User: Which surface of this Micromonospora acyl carrier protein does the antibody Fv cover?

Target: MDFENTKSVVMDIAKGLDIDVTKITESGDRFDDLDVDSLTVMDLISRVEVAFGIELPDSALNSIESVSGLVDYVAEATA

Starting Fv, heavy chain (HC) then light chain (LC): VH: QVQLQQSGAELMKPGASVKISCKATGYTSTSNAYAWVKQRPGHGLEWIGEIYTRSGYLNYNEKFKGKATFTADTSSNTAYMQLSSLTSEDSAVYYCARLEGGGYQKLYWGQGTTLTVSS VL: DIQMTQTTSSLSASLGDRVTISCRASQDVYNLLNWYQQKPDGTVKLLIYYANKLQSGVPSRFSGSGSGTDYSLTISNLEQEDIATYFCQQFRKLPLTFGGGTKLEIK

Predicted starting complex, target first:
Amino acid sequence: MDFENTKSVVMDIAKGLDIDVTKITESGDRFDDLDVDSLTVMDLISRVEVAFGIELPDSALNSIESVSGLVDYVAEATA
Amino acid sequence: QVQLQQSGAELMKPGASVKISCKATGYTSTSNAYAWVKQRPGHGLEWIGEIYTRSGYLNYNEKFKGKATFTADTSSNTAYMQLSSLTSEDSAVYYCARLEGGGYQKLYWGQGTTLTVSS
Amino acid sequence: DIQMTQTTSSLSASLGDRVTISCRASQDVYNLLNWYQQKPDGTVKLLIYYANKLQSGVPSRFSGSGSGTDYSLTISNLEQEDIATYFCQQFRKLPLTFGGGTKLEIK
């Protein structure tokens, strides 16, 4: 799945978790800056894993700190 | 409020196939998934799998691969599960559940569909 | 697969009691855990999401707690309408799995 389609799916999942996607800017998409707690981040990642049929390793879970970081990982993993 | 209406009870013979429907009304999200769950006495609840209706992505529990097939008709907001090669082990109540936004934090259950498979 | 264990399959209590139903996961589920109520007629409803968050429309006498592998559902001031079977479910990893259920009965 290409990057733009991946991003669209991730953003829709984020909306379903009540993440305020209107605060996302090119430079301001870190989970900390969006006021998203660690529970919501884990849920987002888990739902994205389910949606794309992938399993992120623990090392990736620790390194993904932004919405764009998650999209990049998923797009590469499903290329 | 989201409401799910499943198709009615089915009485089937071994070897046949059946298709259970799950129609949603009152939903507010275009991004959604449908999960399917089997309940038999003594076996609890079993997650069969799910379909993400926007992407068409499918996840099957390994136990049900080859048994269950999911489809969805977005124009009618209806999800389907087909069960093939029925045996008495398939006799159960089957639930659908709709995940608004694709997540389990906003989840609504259908009323259940009883399937009886007997010779 | 993550196994979800509810060791108590049946629980008897009196009206007005405080009851606690336990659920244990075979590995950390990061509070990605729901509690469901299945009424005797078969209807199923979400009560608690993310281990401890109350679904809209659910009475405040229901609460959830726990972290890691150990989770609980508590019903304060038990009412007749609370007669049901209660299931936990993890949604951290595929396949998604349920606890075996705890049937709550009135003495």

Reply: Mainly the helical stretch from Leu39 to Phe52, plus Asp12, Gly16 and nearby loop residues. Numbering is sequential along each chain, and residues without HC or LC are the target's. All structures and outcomes here are computed predictions, unverified by experiment.

User: Should HC tyrosine 52 to lysine with LC tyrosine 50 to phenylalanine enhance or reduce affinity?

Reply: It is expected to reduce it. In the starting design, our first reference, HC Tyr52 rests on Ala51 and LC Tyr50 hydrogen-bonds to Asp43. The variant has no reliable pose, but phenylalanine cannot make that bond.

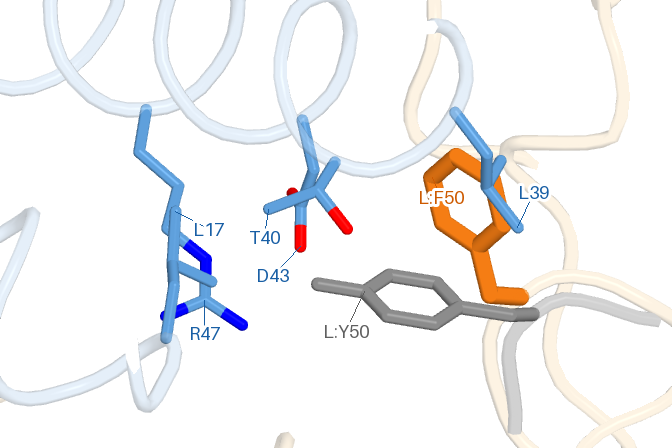
LC tyrosine 50 to phenylalanine, overlaid on the reference pose near Leu39 and Asp43, with old side chain gray, new orange and target residues blue. Throughout, dashed lines are the polar contacts of just the one model drawn; the text goes by what most predictions agree on, which may be fewer bonds.

User: What do HC glycine 103 to lysine and HC tyrosine 104 to glutamate do?

Reply: They impair predicted binding. Both original residues only graze Arg47, and the variant's placement is uncertain, leaving the loss unexplained.

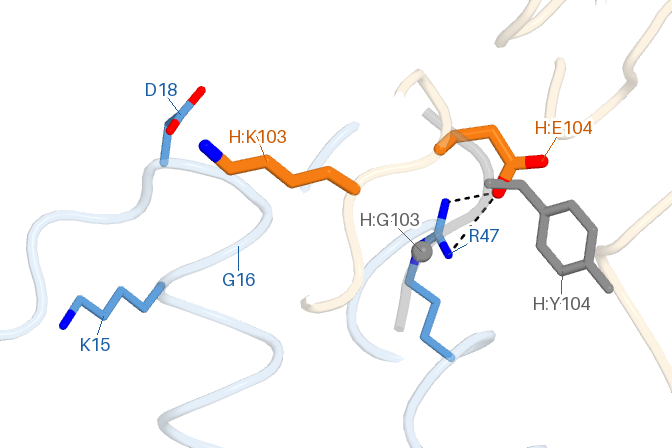
HC glycine 103 to lysine and tyrosine 104 to glutamate, near Asp18 and Arg47.

User: Could HC tyrosine 104 to phenylalanine with LC phenylalanine 91 to leucine cost some grip?

Reply: Yes, the modelled grip loosens. HC Tyr104 skims Arg47, and LC Phe91 skims Asp43 and Ser46. No dependable pose emerges to show why.

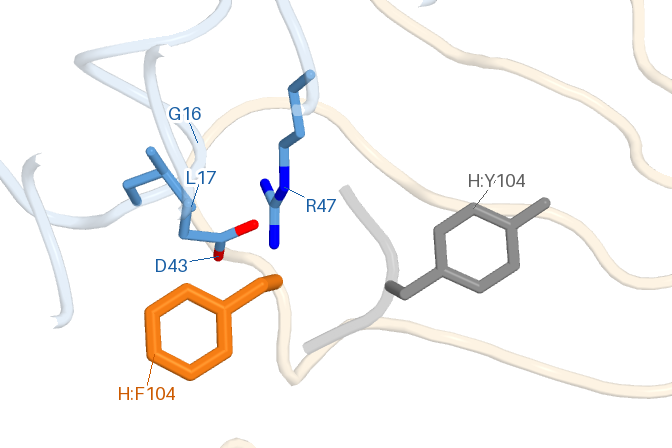
HC tyrosine 104 to phenylalanine, overlaid on the reference pose near Asp43 and Arg47.

User: Do HC alanine 33 to phenylalanine, serine 55 to threonine and tyrosine 57 to isoleucine make binding less effective?

Reply: No, it is predicted to be more effective, and this becomes the reference. Where alanine had no steady contact, HC Phe33 packs against Ile13, Arg47, Val50 and Ala51. HC Thr55 brushes Val9, while HC Ile57 keeps tyrosine's packing on Ala51 and Phe52 but loses its hydrogen bond to Gly53. Burying more nonpolar surface plausibly helps, though no substitution is isolated.

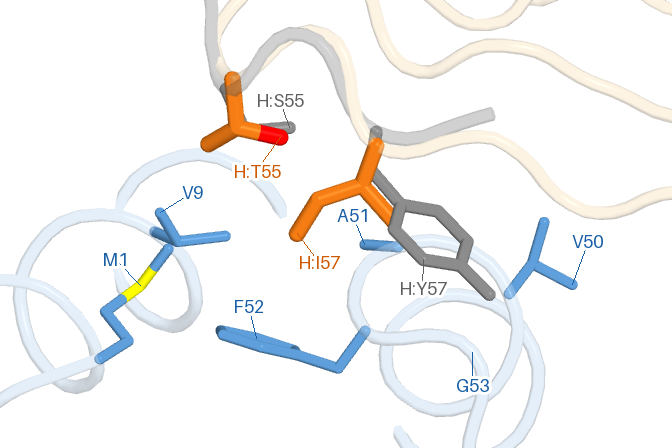
HC tyrosine 57 to isoleucine and serine 55 to threonine, near Val9, Ala51 and Phe52.

User: Would HC glutamate 50 to aspartate with HC glycine 103 to phenylalanine destabilise the complex?

Reply: Yes, likely severely. HC Glu50 forms a salt bridge with Arg47, and HC Gly103 lies by Gly16 and Leu17. Aspartate may fall short, or phenylalanine may crowd the site, but no trustworthy pose distinguishes these.

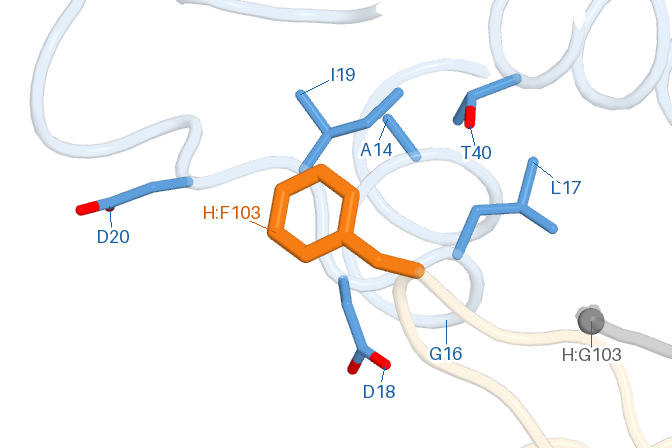
HC glycine 103 to phenylalanine, overlaid on the reference pose near Gly16, Leu17 and Asp18.

User: What is your verdict on LC leucine 96 to phenylalanine?

Reply: Favourable: predicted binding rises, and the reference takes this substitution. Leucine made no lasting contact, whereas the larger ring reaches Val50, probably filling a gap. HC Thr55 and HC Gly103 also gain hydrogen bonds to the target backbone.

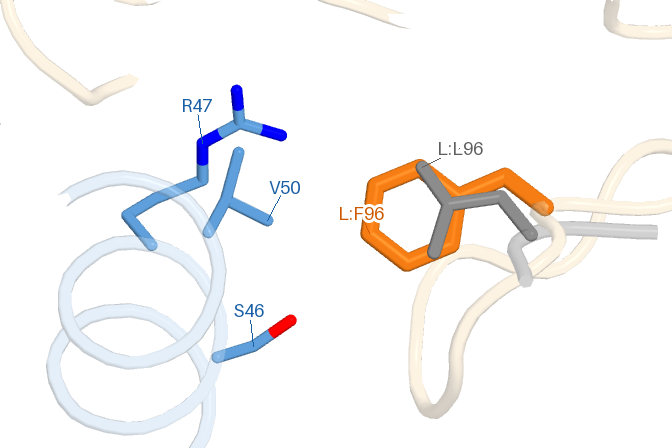
LC leucine 96 to phenylalanine, near Ser46, Arg47 and Val50.

User: Would HC tyrosine 52 to methionine with HC lysine 106 to asparagine raise or lower affinity?

Reply: It is expected to lower it sharply. HC Tyr52 covers Val9, Ile13 and Ala51, while HC Lys106 has no steady contact. The variant cannot be placed reliably, but as with lysine earlier, a flexible chain may replace the ring poorly.

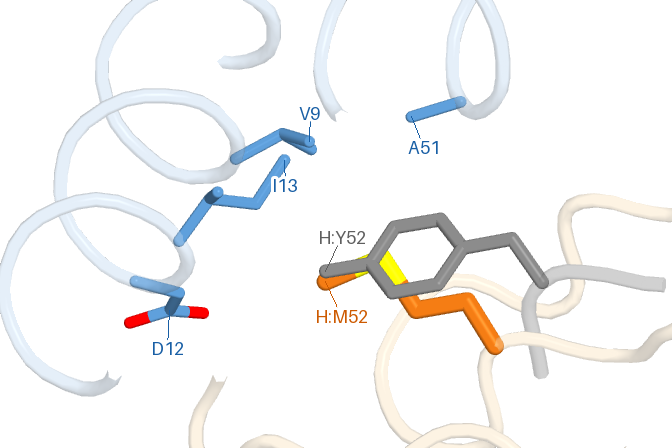
HC tyrosine 52 to methionine, near Val9, Ile13 and Ala51.

User: Explain the effect of HC leucine 58 to glycine with LC phenylalanine 91 to glycine.

Reply: They enhance predicted binding and are carried forward. HC position 58 stays off the target, and LC position 91 keeps its backbone hydrogen bond to Ser46. Elsewhere, contacts with Ala51 and Arg47 are lost, so the contacts don't explain the gain.

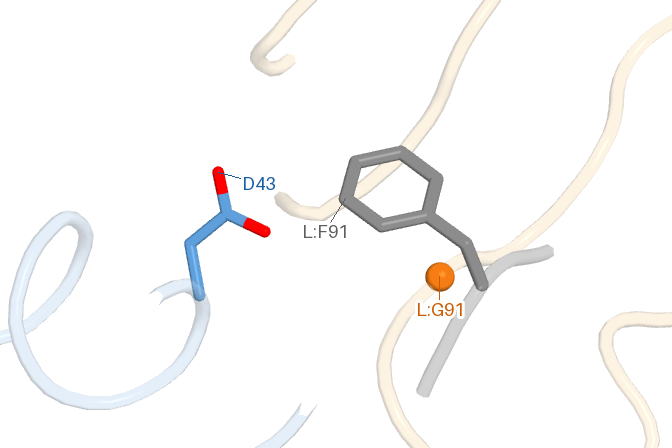
LC phenylalanine 91 to glycine, near Asp43.

User: Could HC arginine 54 to leucine, LC leucine 32 to asparagine and LC tyrosine 50 to tryptophan weaken the hold?

Reply: Yes, the computed hold weakens. HC Leu54 packs on Val9 and Asp12 without arginine's salt bridge, and LC Trp50 still hydrogen-bonds to Asp43. Polar LC Asn32 gives up leucine's packing on Leu39, Met42 and Asp43, a plausible cause.

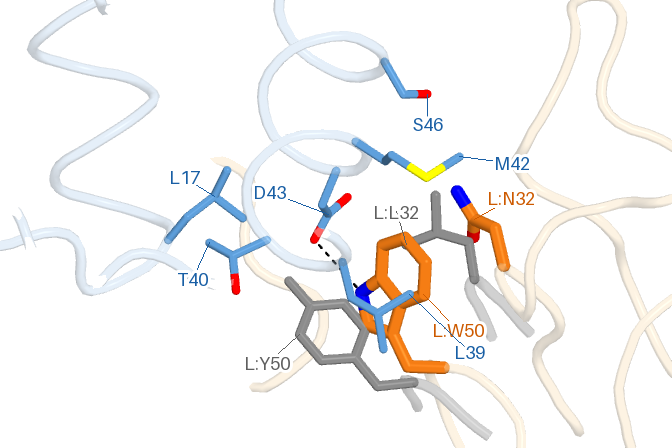
LC tyrosine 50 to tryptophan and leucine 32 to asparagine, near Leu39, Met42 and Asp43.

User: Do HC serine 31 to histidine, phenylalanine 33 to tyrosine and glycine 58 to tyrosine make the binder less effective?

Reply: Yes, far less in the model. The pose changes: HC position 31 trades a hydrogen bond with Asp12 for packing on Ser46, and HC Tyr33 loses phenylalanine's contacts. HC position 58 remains uninvolved. The added hydroxyl at 33 may not fit that largely nonpolar site.

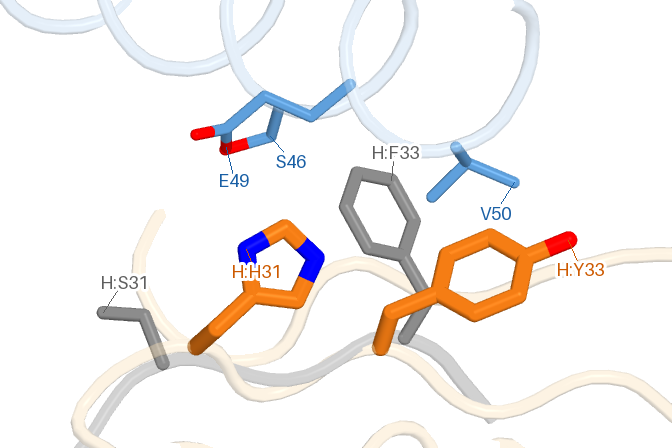
HC phenylalanine 33 to tyrosine and serine 31 to histidine, with the reference overlaid on the new pose near Ser46 and Val50.

User: Would you expect HC glutamate 50 to glutamine with HC isoleucine 57 to proline to destabilise the complex?

Reply: Yes, likely by a lot. Glutamine lacks the charge that pairs with Arg47, and proline could distort the loop where HC Ile57 meets Phe52. Both are inferences, since the pose is unresolved.

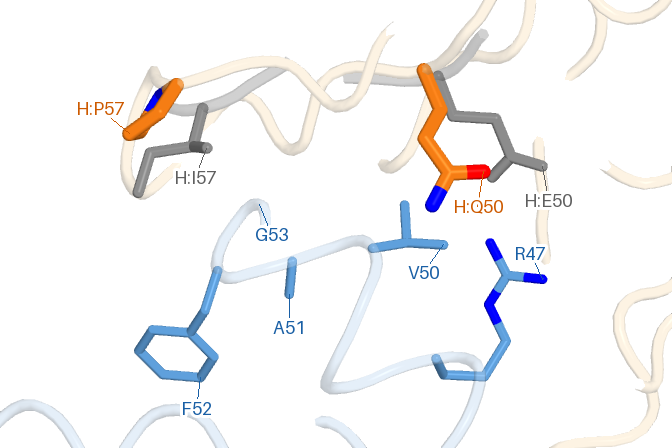
HC glutamate 50 to glutamine and isoleucine 57 to proline, overlaid on the reference pose near Arg47 and Phe52.

User: How do you judge HC arginine 54 to glycine with HC glycine 103 to lysine?

Reply: Favourably: predicted binding goes up, giving a new reference. HC position 54 gives up its bonds to Ser8 and Asp12, while HC position 103 goes from grazing Gly16 and Leu17 to a salt bridge with Asp18. That pairing may compensate, although the same lysine fared worse alongside HC Glu104, so context seems to matter.

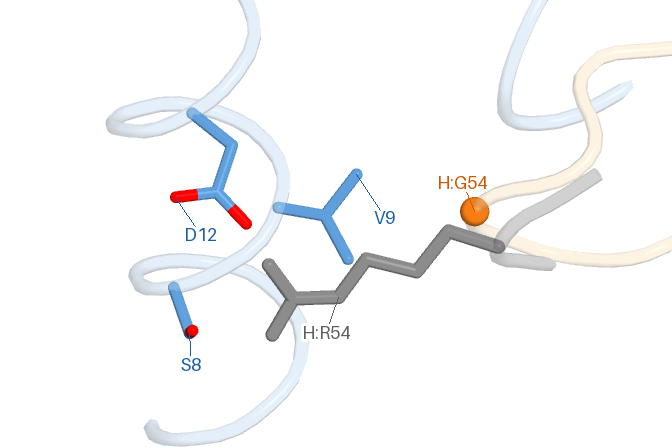
HC arginine 54 to glycine, near Ser8, Val9 and Asp12.

User: Is HC glycine 101 to leucine affinity-enhancing or affinity-reducing?

Reply: It is expected to be neither, so the reference stands. Leucine packs on Gly16, which glycine only brushed, and hydrogen bonds to Gly16 and Asp43 appear nearby. Losing the Asp18 salt bridge may cancel those gains.

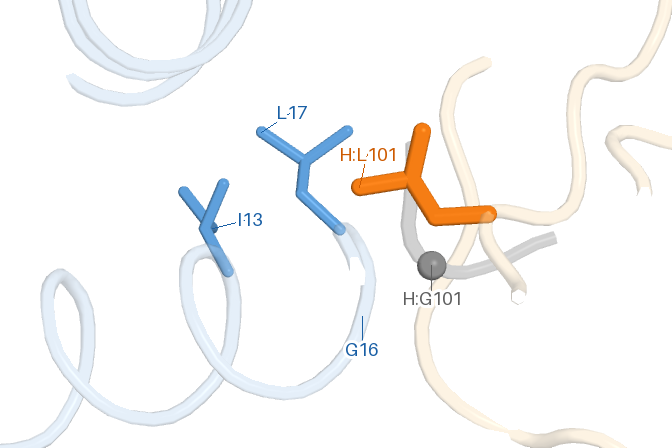
HC glycine 101 to leucine, near Ile13, Gly16 and Leu17.

User: What does LC asparagine 31 to glutamine do?

Reply: It leaves predicted binding essentially unchanged and is not kept. Both amides lie against Leu39, so extra length apparently adds little.

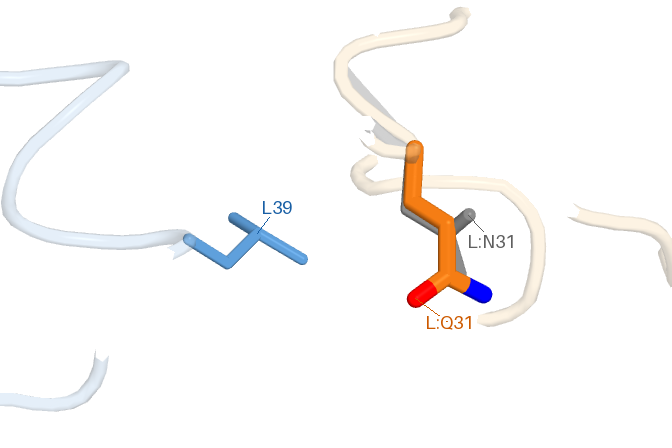
LC asparagine 31 to glutamine, beside Leu39.

User: Could HC phenylalanine 33 to leucine, HC glycine 102 to serine and LC tyrosine 50 to phenylalanine loosen the grip?

Reply: Yes, the predicted grip loosens greatly. In a different pose, HC Leu33 merely skims Arg47, HC position 102 drifts from around Leu17 to Glu49, and LC Phe50 leaves Leu39 and Asp43 for Phe52. Losing both a well-packed ring and a hydrogen bond may unseat the binder.

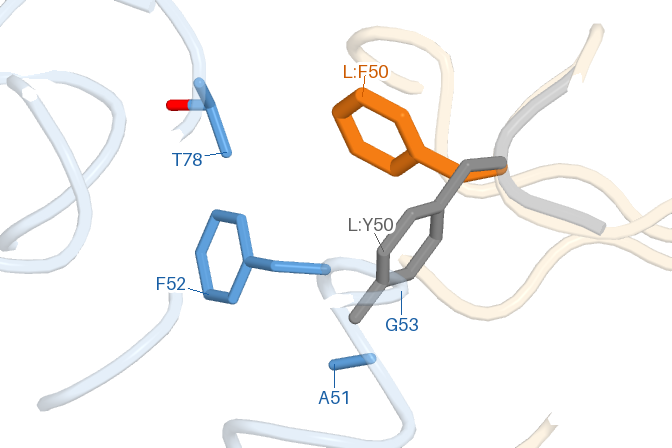
LC tyrosine 50 to phenylalanine, with the reference overlaid on the new pose near Ala51 and Phe52.

User: Do HC asparagine 32 to alanine, HC glycine 101 to leucine and LC asparagine 31 to glutamine reduce effectiveness?

Reply: No, modelled binding is about equal, and the reference stays. HC position 32 still makes no steady contact, HC Leu101 meets Asp12, and LC Gln31 keeps Leu39. A salt bridge from LC Arg92 to Glu49 brings no net benefit.

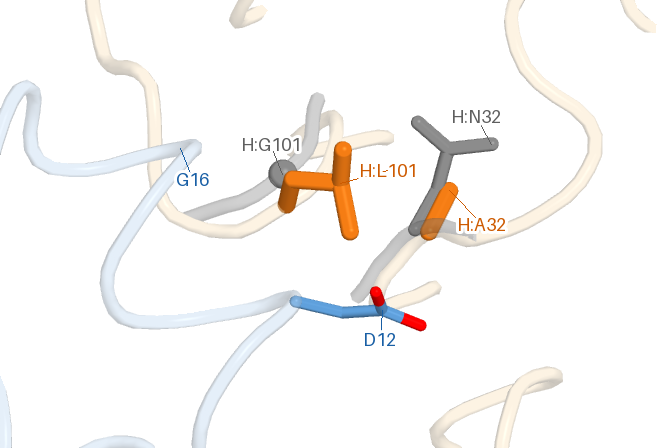
HC glycine 101 to leucine and asparagine 32 to alanine, near Asp12 and Gly16.

User: Would LC asparagine 31 to glutamine with LC lysine 53 to asparagine destabilise the complex?

Reply: No, stability likely stays about the same, and neither is kept. Contact between LC position 31 and Leu39 lightens, and LC position 53 stays off the target, suggesting both are peripheral.

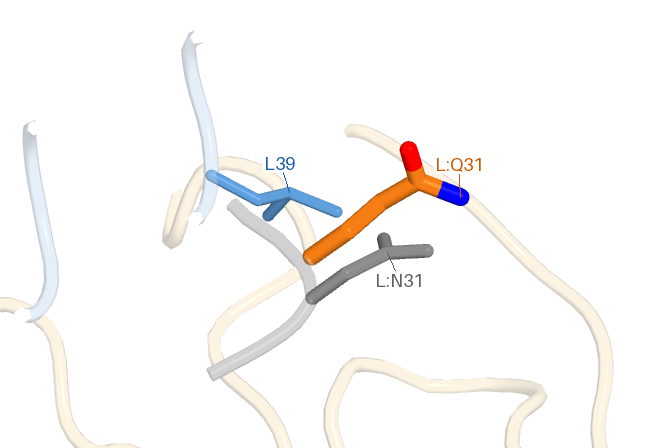
LC asparagine 31 to glutamine, next to Leu39.

User: Which design comes out best, and what does this target want?

Reply: The best carries HC Phe33, Gly54, Thr55, Ile57, Gly58 and Lys103 with LC Gly91 and Phe96. It is predicted to bind far better than the start, with a confidently modelled interface.

Final Fv: VH: QVQLQQSGAELMKPGASVKISCKATGYTSTSNFYAWVKQRPGHGLEWIGEIYTGTGIGNYNEKFKGKATFTADTSSNTAYMQLSSLTSEDSAVYYCARLEGGKYQKLYWGQGTTLTVSS VL: DIQMTQTTSSLSASLGDRVTISCRASQDVYNLLNWYQQKPDGTVKLLIYYANKLQSGVPSRFSGSGSGTDYSLTISNLEQEDIATYFCQQGRKLPFTFGGGTKLEIK

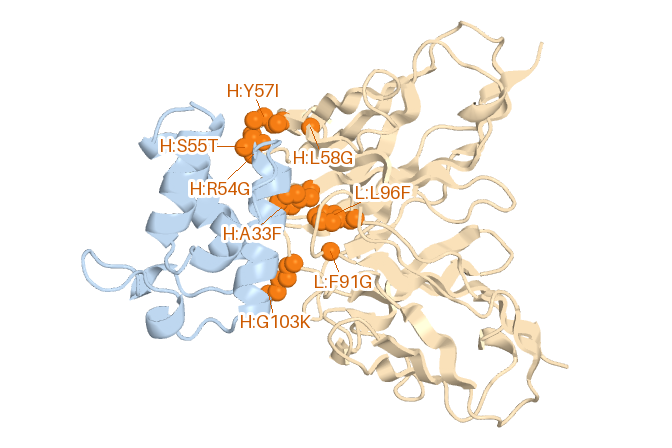
The final complex, with target pale blue, binder pale orange and side chains that differ from the start as orange spheres.

The predictions favour aromatic rings over the patch formed by Val9, Ile13, Val50 and Ala51, supplied by HC Phe33, HC Tyr52 and LC Phe96, with HC Thr55 and Ile57 alongside. Around Leu39, Met42 and Asp43, they favour nonpolar LC Leu32 and hydrogen-bonding LC Tyr50. Charges pair HC Glu50 with Arg47, HC Lys103 with Asp18 and LC Lys93 with Asp58, while a salt bridge to Asp12 appears dispensable.

They argue against replacing HC Phe33 or Tyr52, shortening or neutralising HC Glu50, making LC Leu32 polar, or removing the hydroxyl of LC Tyr50. Each warning rests on combined substitutions, so individual blame remains uncertain.